# Swapping side chains on a minibinder against TnpV

The surface this binder covers on the TnpV protein from Eubacteriales is mostly one face of a helix. Methionine, tryptophan, valine and alanine form a greasy patch there, bordered by polar amides and positively charged side chains. Nothing here comes from a binding experiment: structures and outcomes are all predicted.

Target sequence: MKLTYTNVNGYLIPNLTYKSGEQMEQLGKYGFLRRDYLKNHRNSTYQVMLLQDTIGEHLLEVDKAAREREEVILEQLEEKEPLPDKEKDQMAWVRAANQHRAIAEEIILKELIYA

Starting binder, 68 residues: MSKEEKREKIRQQIKDLIDFFKNDMGPKAQEELQEIVEEYEEEDGGDGEESDEKLLKKLKELLQKYMQ

In silico complex, binder last:
């Protein structure tokens, strides 16, 4: 995310601190999902974090935790329900992999993102 | 299989492949996916049976490239 500015009476006022802007550029999908959840459904909390310059750190922590959790869930799913032979039917393999990803995402959303 | 059922199966396969690339492939493959989708949208506006078959073929080729 690059810095943005608001024009106030001919002066350009930066909208984000430099530290938080750099941290936002490093976010993966779960970090952005957490940001969007806070902006849309917990806006007071989101504004406080912006004011305190802690939003970037929070989103990075959630993004990392979510990715670590996802890896564990996908490993457990493959152990319990091995994917079909991709050489026999690539589309069946793709569908099964998508199903595992969807299950993991649903769990992560409930545990970490919409918390 | 009717023509409408065949087309719906093609559209479902396209959806499955796009979901897979968005979730399971690295940034290089995702960039190639986006280029393919943008070309499809510009060329045809997303309307046509022949455009769906062309898109499916390109997505399967991309999958084969990255699954080797």
């Amino acid at each position: 995310m690059k810095l943005t500015y608001t024009n106030v009476n001919g002066y350009l006022i930066p909208n984000l601190t430099y530290k938080s802007g750099e941290q936002m550029e490093q976010l993966g999908k779960y970090g952005f999902l957490r940001r969007d959840y806070l902006k849309n459904h917990r806006n007071s909390t989101y504004q406080v974090m912006l004011l305190q310059d802690t939003i970037g750190e929070h989103l990075l922590e959630v993004d990392k935790a979510a990715r670590e959790r996802e890896e564990v869930i996908l490993e457990q799913l493959e152990e319990k329900e091995p994917l079909p032979d991709k050489e026999k039917d690539q589309m069946a393999w793709v569908r099964a992999a998508n199903q595992h990803r969807a299950i993991a995402e649903e769990i992560i959303l409930k545990e970490l993102i919409y918390a | 299989m009717s023509k409408e059922e065949k087309r719906e199966k093609i559209r479902q396969q396209i959806k499955d492949l796009i979901d897979f690339f968005k979730n399971d492939m690295g940034p290089k493959a995702q960039e190639e996916l986006q280029e393919i989708v943008e070309e499809y949208e510009e060329e045809d506006g997303g309307d046509g049976e022949e455009s769906d078959e062309k898109l499916l073929k390109k997505l399967k080729e991309l999958l084969q490239k990255y699954m080797q």

From the binder's first helix, Q13 rests on target M91, L17 on M91 and V94, and F20 on W93, V94 and A97. Binder D16 lies against target R95, while binder N23 and D24 meet R101. From the third helix, K60 reaches target M91, L63 and Q64 meet Q90, and M67 covers K86 and W93. Each mutant is built on and compared with the incumbent, the best design so far.

## F20Y

In the F20Y mutant, predicted recognition of the target is about equal to that of the starting design. The ring, on the first helix, still lies against target W93, V94 and A97, although the backbone hydrogen bond to N98 goes. The added hydroxyl seems tolerated without earning anything, so F20 stays.

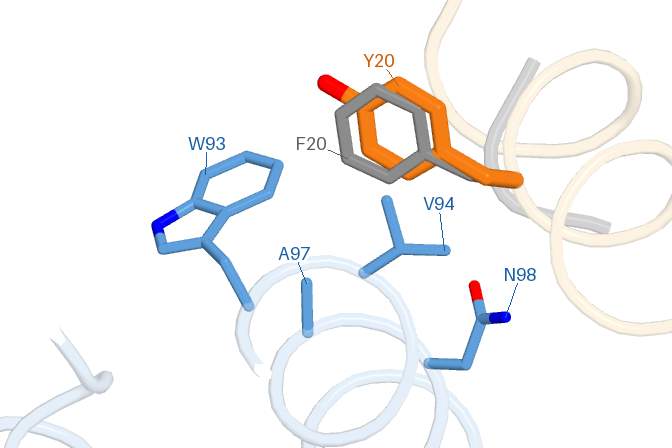
F20Y beside target W93, V94, A97 and N98, with the old side chain gray, the new one orange and target residues blue. Throughout, dashed lines are the polar contacts of just the one model drawn; only those that persist from model to model count as bonds in the text.

## D16L and Q64L

What D16L and Q64L do, basically, is sharply reduce predicted binding. Binder D16 normally lies against target R95 and makes a backbone hydrogen bond to N98, while binder Q64 hydrogen-bonds to Q90. The mutant cannot be placed reliably on the target. Leucine may be a poor partner for these polar neighbours, but neither swap can be blamed alone, and both are dropped.

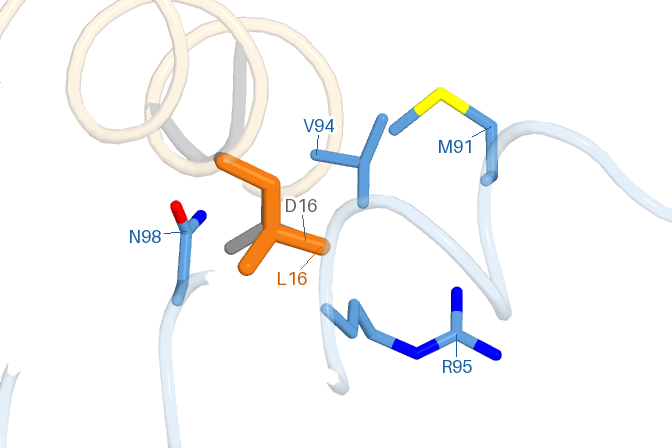
D16L laid onto the earlier design's pose, with target M91, V94, R95 and N98.

## F20I

Carrying F20I, the binder is predicted to bind worse than the incumbent. No dependable binding arrangement emerges. Since tyrosine is tolerated here, greasiness alone is probably not enough: short, branched isoleucine may fail to span target W93, V94 and A97 as a flat ring does. F20 stays.

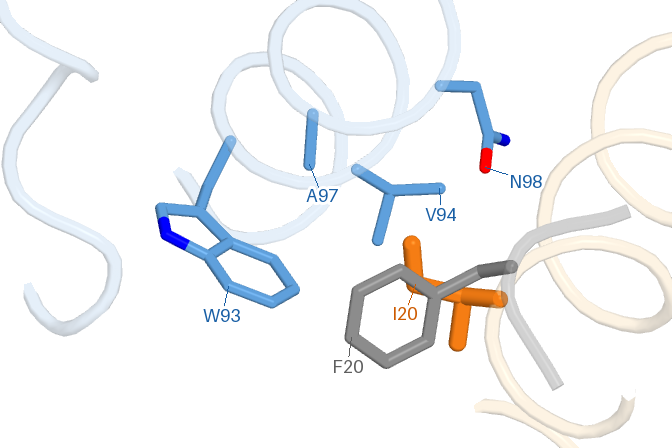
F20I with target W93, V94, A97 and N98.

## Q13D, M67F and Q68N

Following Q13D, M67F and Q68N, this binder is expected to bind the target more tightly. On the first helix, D13 keeps glutamine's contact with target M91 and adds a salt bridge to R95. On the third, F67 covers target K86 and W93 as methionine does, and also reaches Q90. Binder residue 68, at the tail, has no lasting contact in either form, and binder N23 loses a hydrogen bond to target K29.

Both the charge pair and the broader ring could contribute. All three swaps enter the new incumbent.

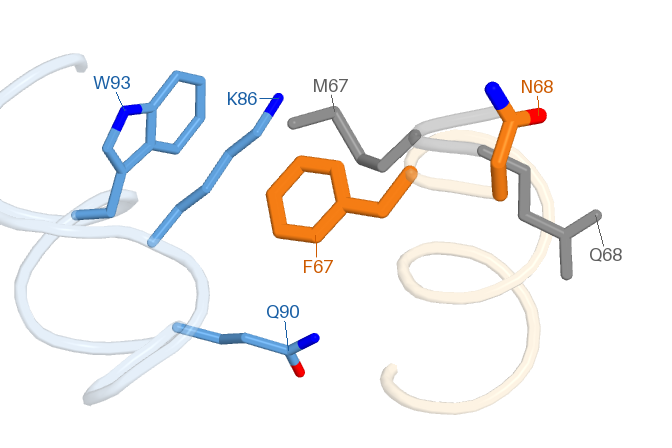
M67F and Q68N with target K86, Q90 and W93.

## D19N and D24N

In the mutant with D19N and D24N, modelled recognition roughly matches the incumbent's. Both swaps turn a first-helix acid into an amide. Position 19 only grazes target N98 either way, while position 24 trades its salt bridge with target R101 for a hydrogen bond and packing, which may compensate. Binder F67 also slips off Q90. Neither swap is kept.

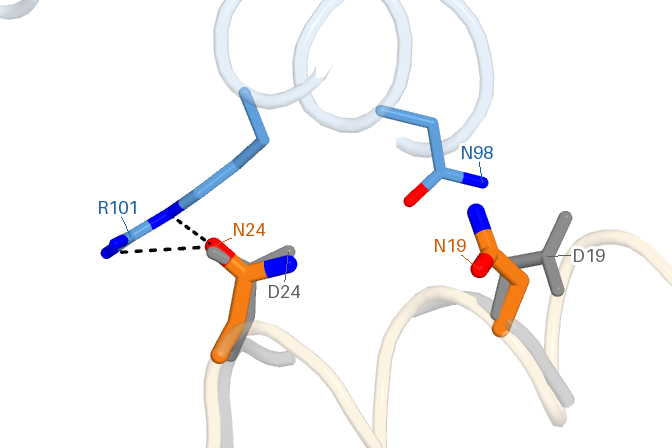
D24N and D19N with target N98 and R101.

## L17Y

What L17Y does is reduce predicted binding. Tyrosine keeps leucine's contacts with target M91 and V94, and adds packing and a hydrogen bond to Q90. Elsewhere, binder D16 gains contact with M91 and binder L63 with Q90, but binder K60 loses M91. These gains don't explain the result; perhaps the larger ring crowds a spot that leucine already fills. L17 stays.

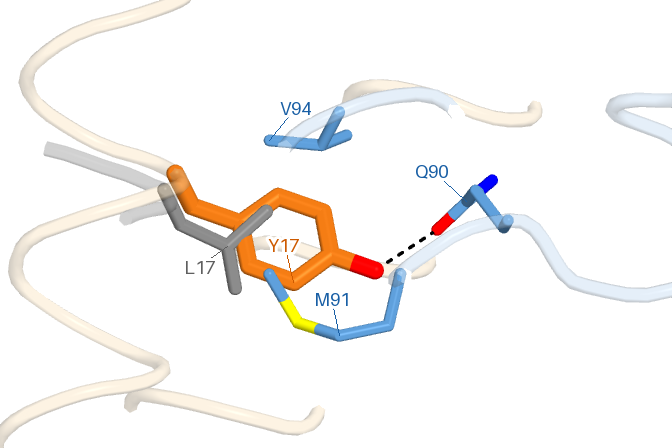
L17Y with target Q90, M91 and V94.

## D13Q and G48D

Carrying D13Q and G48D, the binder is computed to bind worse than the incumbent. The restored glutamine still rests on target M91, but the salt bridge to R95 is gone. Binder position 48 sits in a loop and makes no consistent target contact before or after. The lost charge pair is therefore the likelier cause, although replacing a loop glycine could affect the fold. Both swaps are dropped.

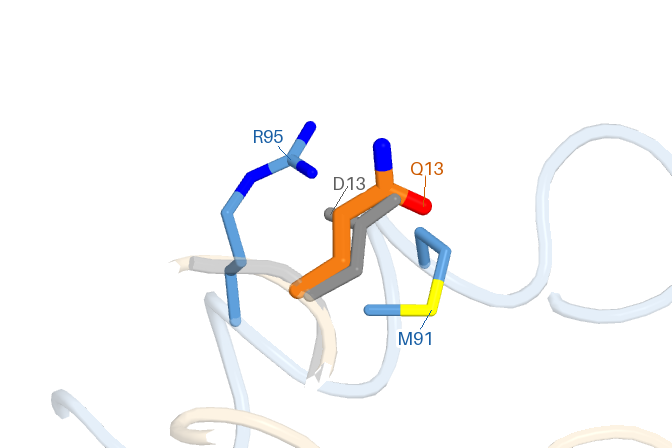
D13Q with target M91 and R95.

## L63F

Following L63F, this binder is predicted to hold the target more tightly. In the incumbent, this third-helix leucine reaches only target V94, whereas phenylalanine spreads across K86, Q90, W93 and V94. Binder F67 gives up its packing against K86, Q90 and W93, so the new ring effectively takes over that patch. Position 63 appears to be the better place from which to cover it. F63 joins the incumbent.

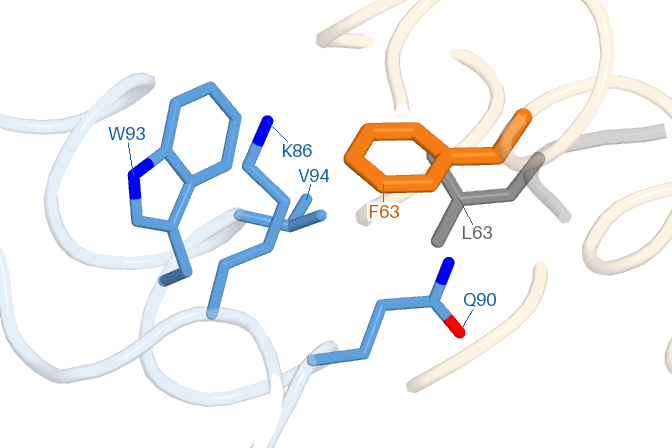
L63F with target K86, Q90, W93 and V94.

## L17F and D19S

With L17F and D19S, predicted recognition is far poorer than in the incumbent. Binder F17 keeps target M91 and V94 and adds Q90, while serine at 19 skims N98 just as aspartate does. Binder D16 gains a salt bridge to R95, but binder K60 again loses M91. The resemblance to L17Y suggests that a ring fits badly at 17, though the serine may share the blame. Neither swap is kept.

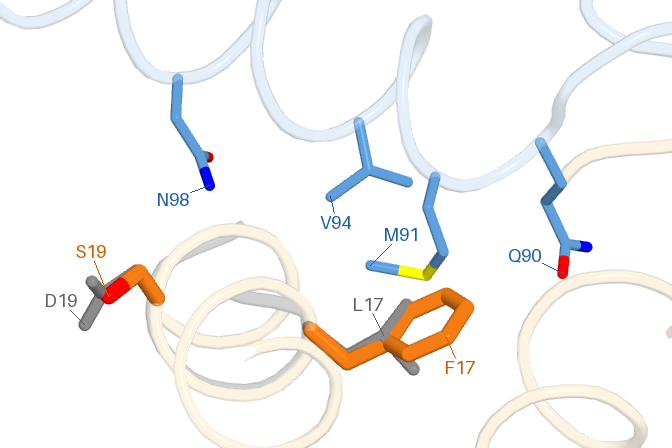
L17F and D19S with target Q90, M91, V94 and N98.

## N68Q

What N68Q does, basically, is leave predicted binding about as it was. The binder's last residue brushes target K86 as asparagine, and K86 and E87 as the longer glutamine. Such glancing contacts from a chain end probably count for little. N68 stays.

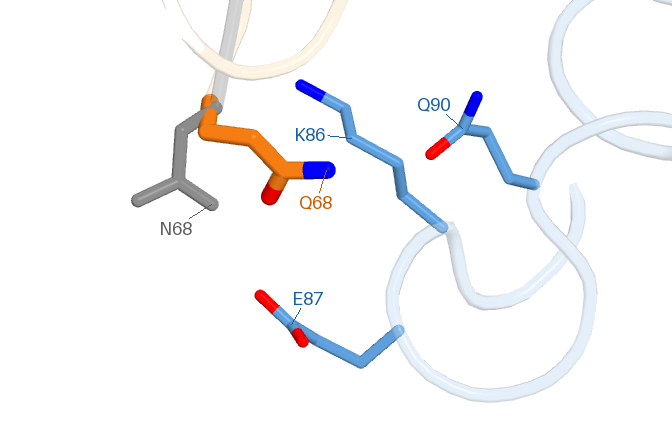
N68Q with target K86, E87 and Q90.

## D16Y

Carrying D16Y, the binder is expected to bind far worse than the incumbent. Tyrosine preserves the packing against target R95 and the backbone hydrogen bond to N98, and even adds M91. However, binder D13, a helical turn away, loses its salt bridge to R95. Putting a bulky ring in place of an acid plausibly disturbs that pair while also removing negative charge near the arginine. D16 stays.

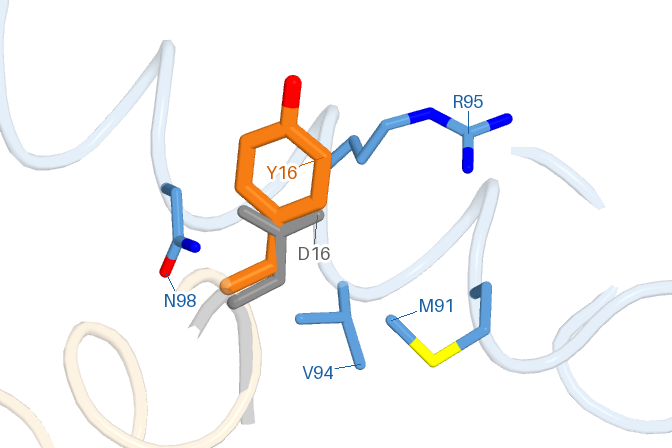
D16Y with target M91, V94, R95 and N98.

## D13L and D19S

Following D13L and D19S, this binder is predicted to bind much less tightly. Leucine at 13 still meets target M91 but cannot form the salt bridge to R95, and position 19 remains barely in reach of N98. Binder L17 also loses V94, and binder K60 loses M91. This fits a need for the acid at 13, but D19S appears in another large setback and cannot be cleared. Both swaps are dropped.

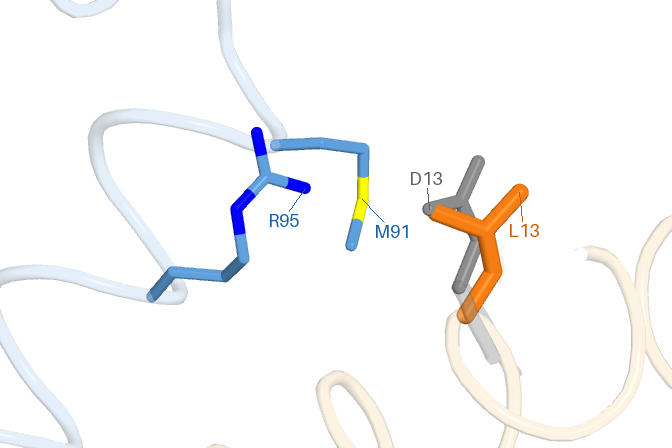
D13L with target M91 and R95.

## D19T and D24E

In the mutant with D19T and D24E, computed recognition improves over the incumbent. Threonine at 19 settles against target N98, which aspartate only grazes. Binder D24 has no stable target contact in this incumbent, despite its salt bridge in earlier designs, and glutamate restores the pairing with R101. Its extra methylene probably makes the reach easier, while threonine's methyl group offers packing surface. The credit can't be divided, and both swaps are carried forward.

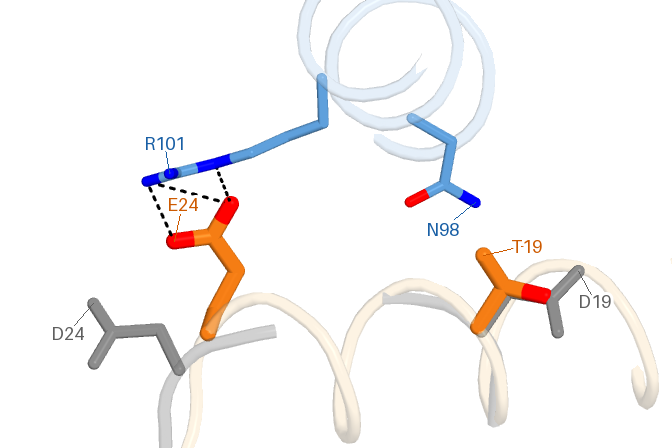
D24E and D19T with target N98 and R101.

## F20G, E24H and F63I

What F20G, E24H and F63I do together is cut predicted binding severely. They remove both binder rings from target W93 and V94, along with the acid facing R101, and the mutant has no trustworthy placement on the target. Glycine may also loosen the first helix. Any of these losses could matter, and the incumbent is unchanged.

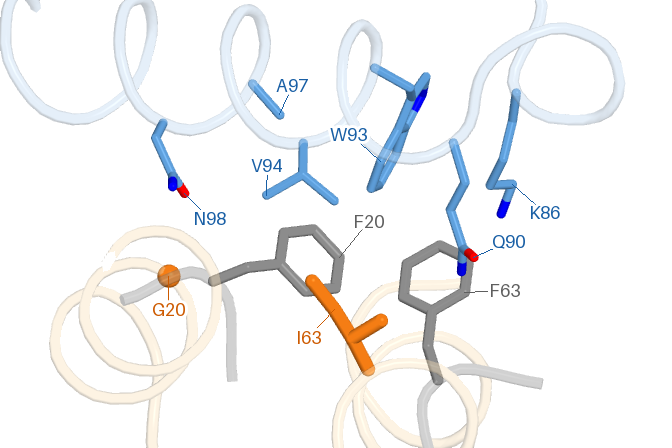
F63I and F20G with target K86, Q90, W93, V94, A97 and N98.

## Q64T

Carrying Q64T, the binder is modelled to bind much like the incumbent. This third-helix glutamine hydrogen-bonds to target Q90 in the starting design, but by now only brushes it, as does threonine. There seems to be little to lose by shortening it. Q64 stays.

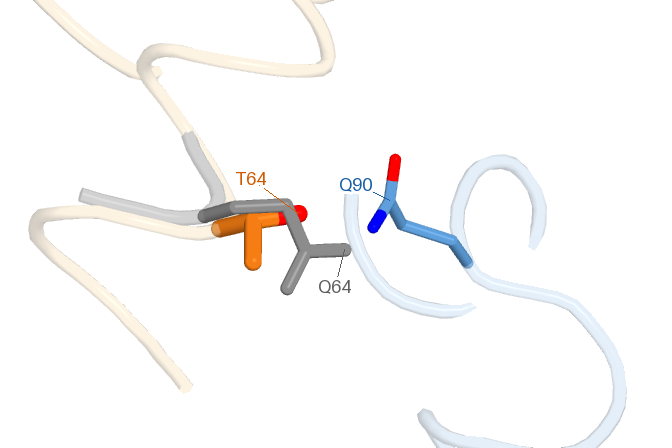
Q64T with target Q90.

## S51G, F63L and N68Q

Following S51G, F63L and N68Q, this binder is expected to bind less tightly. Leucine at 63 keeps target V94 but gives up K86, Q90 and W93. Binder position 51 stays off the interface, and position 68 loses its faint contacts. Elsewhere, binder Q64 regains its hydrogen bond to Q90, binder F67 exchanges a backbone hydrogen bond to K86 for packing, and binder K9 comes close to the likewise positive R95.

Losing the ring is the likeliest cause, given the result of L63F alone, though glycine could also weaken the third helix. None of these swaps is kept.

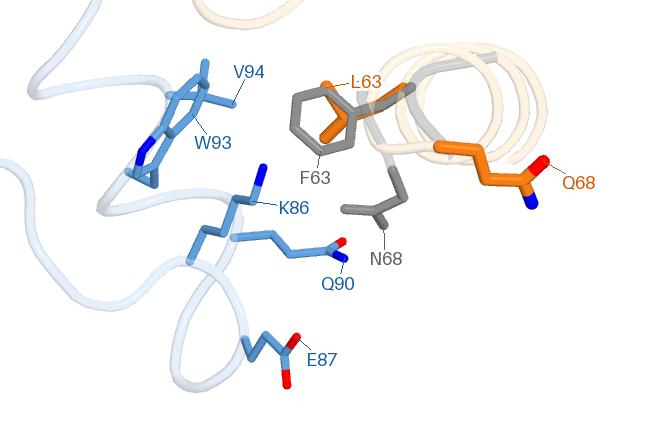
F63L and N68Q with target K86, E87, Q90, W93 and V94.

## The final design and what TnpV wants

The best design overall carries Q13D, D19T, D24E, L63F, M67F and Q68N. It is predicted to bind far better than the start, and its interface is modelled with confidence.

Final sequence: MSKEEKREKIRQDIKDLITFFKNEMGPKAQEELQEIVEEYEEEDGGDGEESDEKLLKKLKELFQKYFN

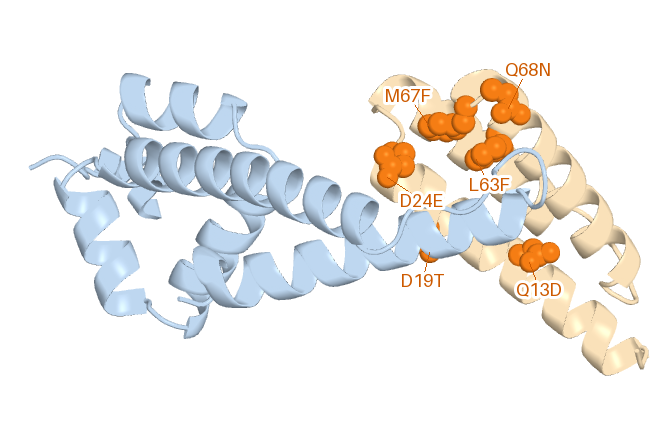
The final complex, with the target pale blue, the binder pale orange and side chains that differ from the start as orange spheres.

The predictions favor aromatic rings at binder positions 20 and 63, both covering target W93 and V94. Phenylalanine serves at both, and tyrosine does about as well at 20. Beside them, they favor leucine at 17, against target M91 and V94.

Around that core, they favor acids facing the target's arginines: binder D13 paired with R95, D16 alongside it, and E24 reaching R101. The case for E24 is less direct, because it arrives together with T19, which lies against target N98, and an earlier mutant with a neutral amide at 24 holds level. Binder F67 ends up contributing a backbone hydrogen bond to target K86, so the need for its ring is uncertain. Positions 64 and 68 accept the modest polar swaps tried singly.

The predictions argue against shrinking the rings at 20 or 63 to aliphatic side chains, putting rings at 16 or 17, and removing the acids near target R95. Extra contacts alone are a poor guide: the mutants with rings at 16 or 17 touch more of the target from those positions, yet lose a neighbouring interaction and are predicted to bind more weakly.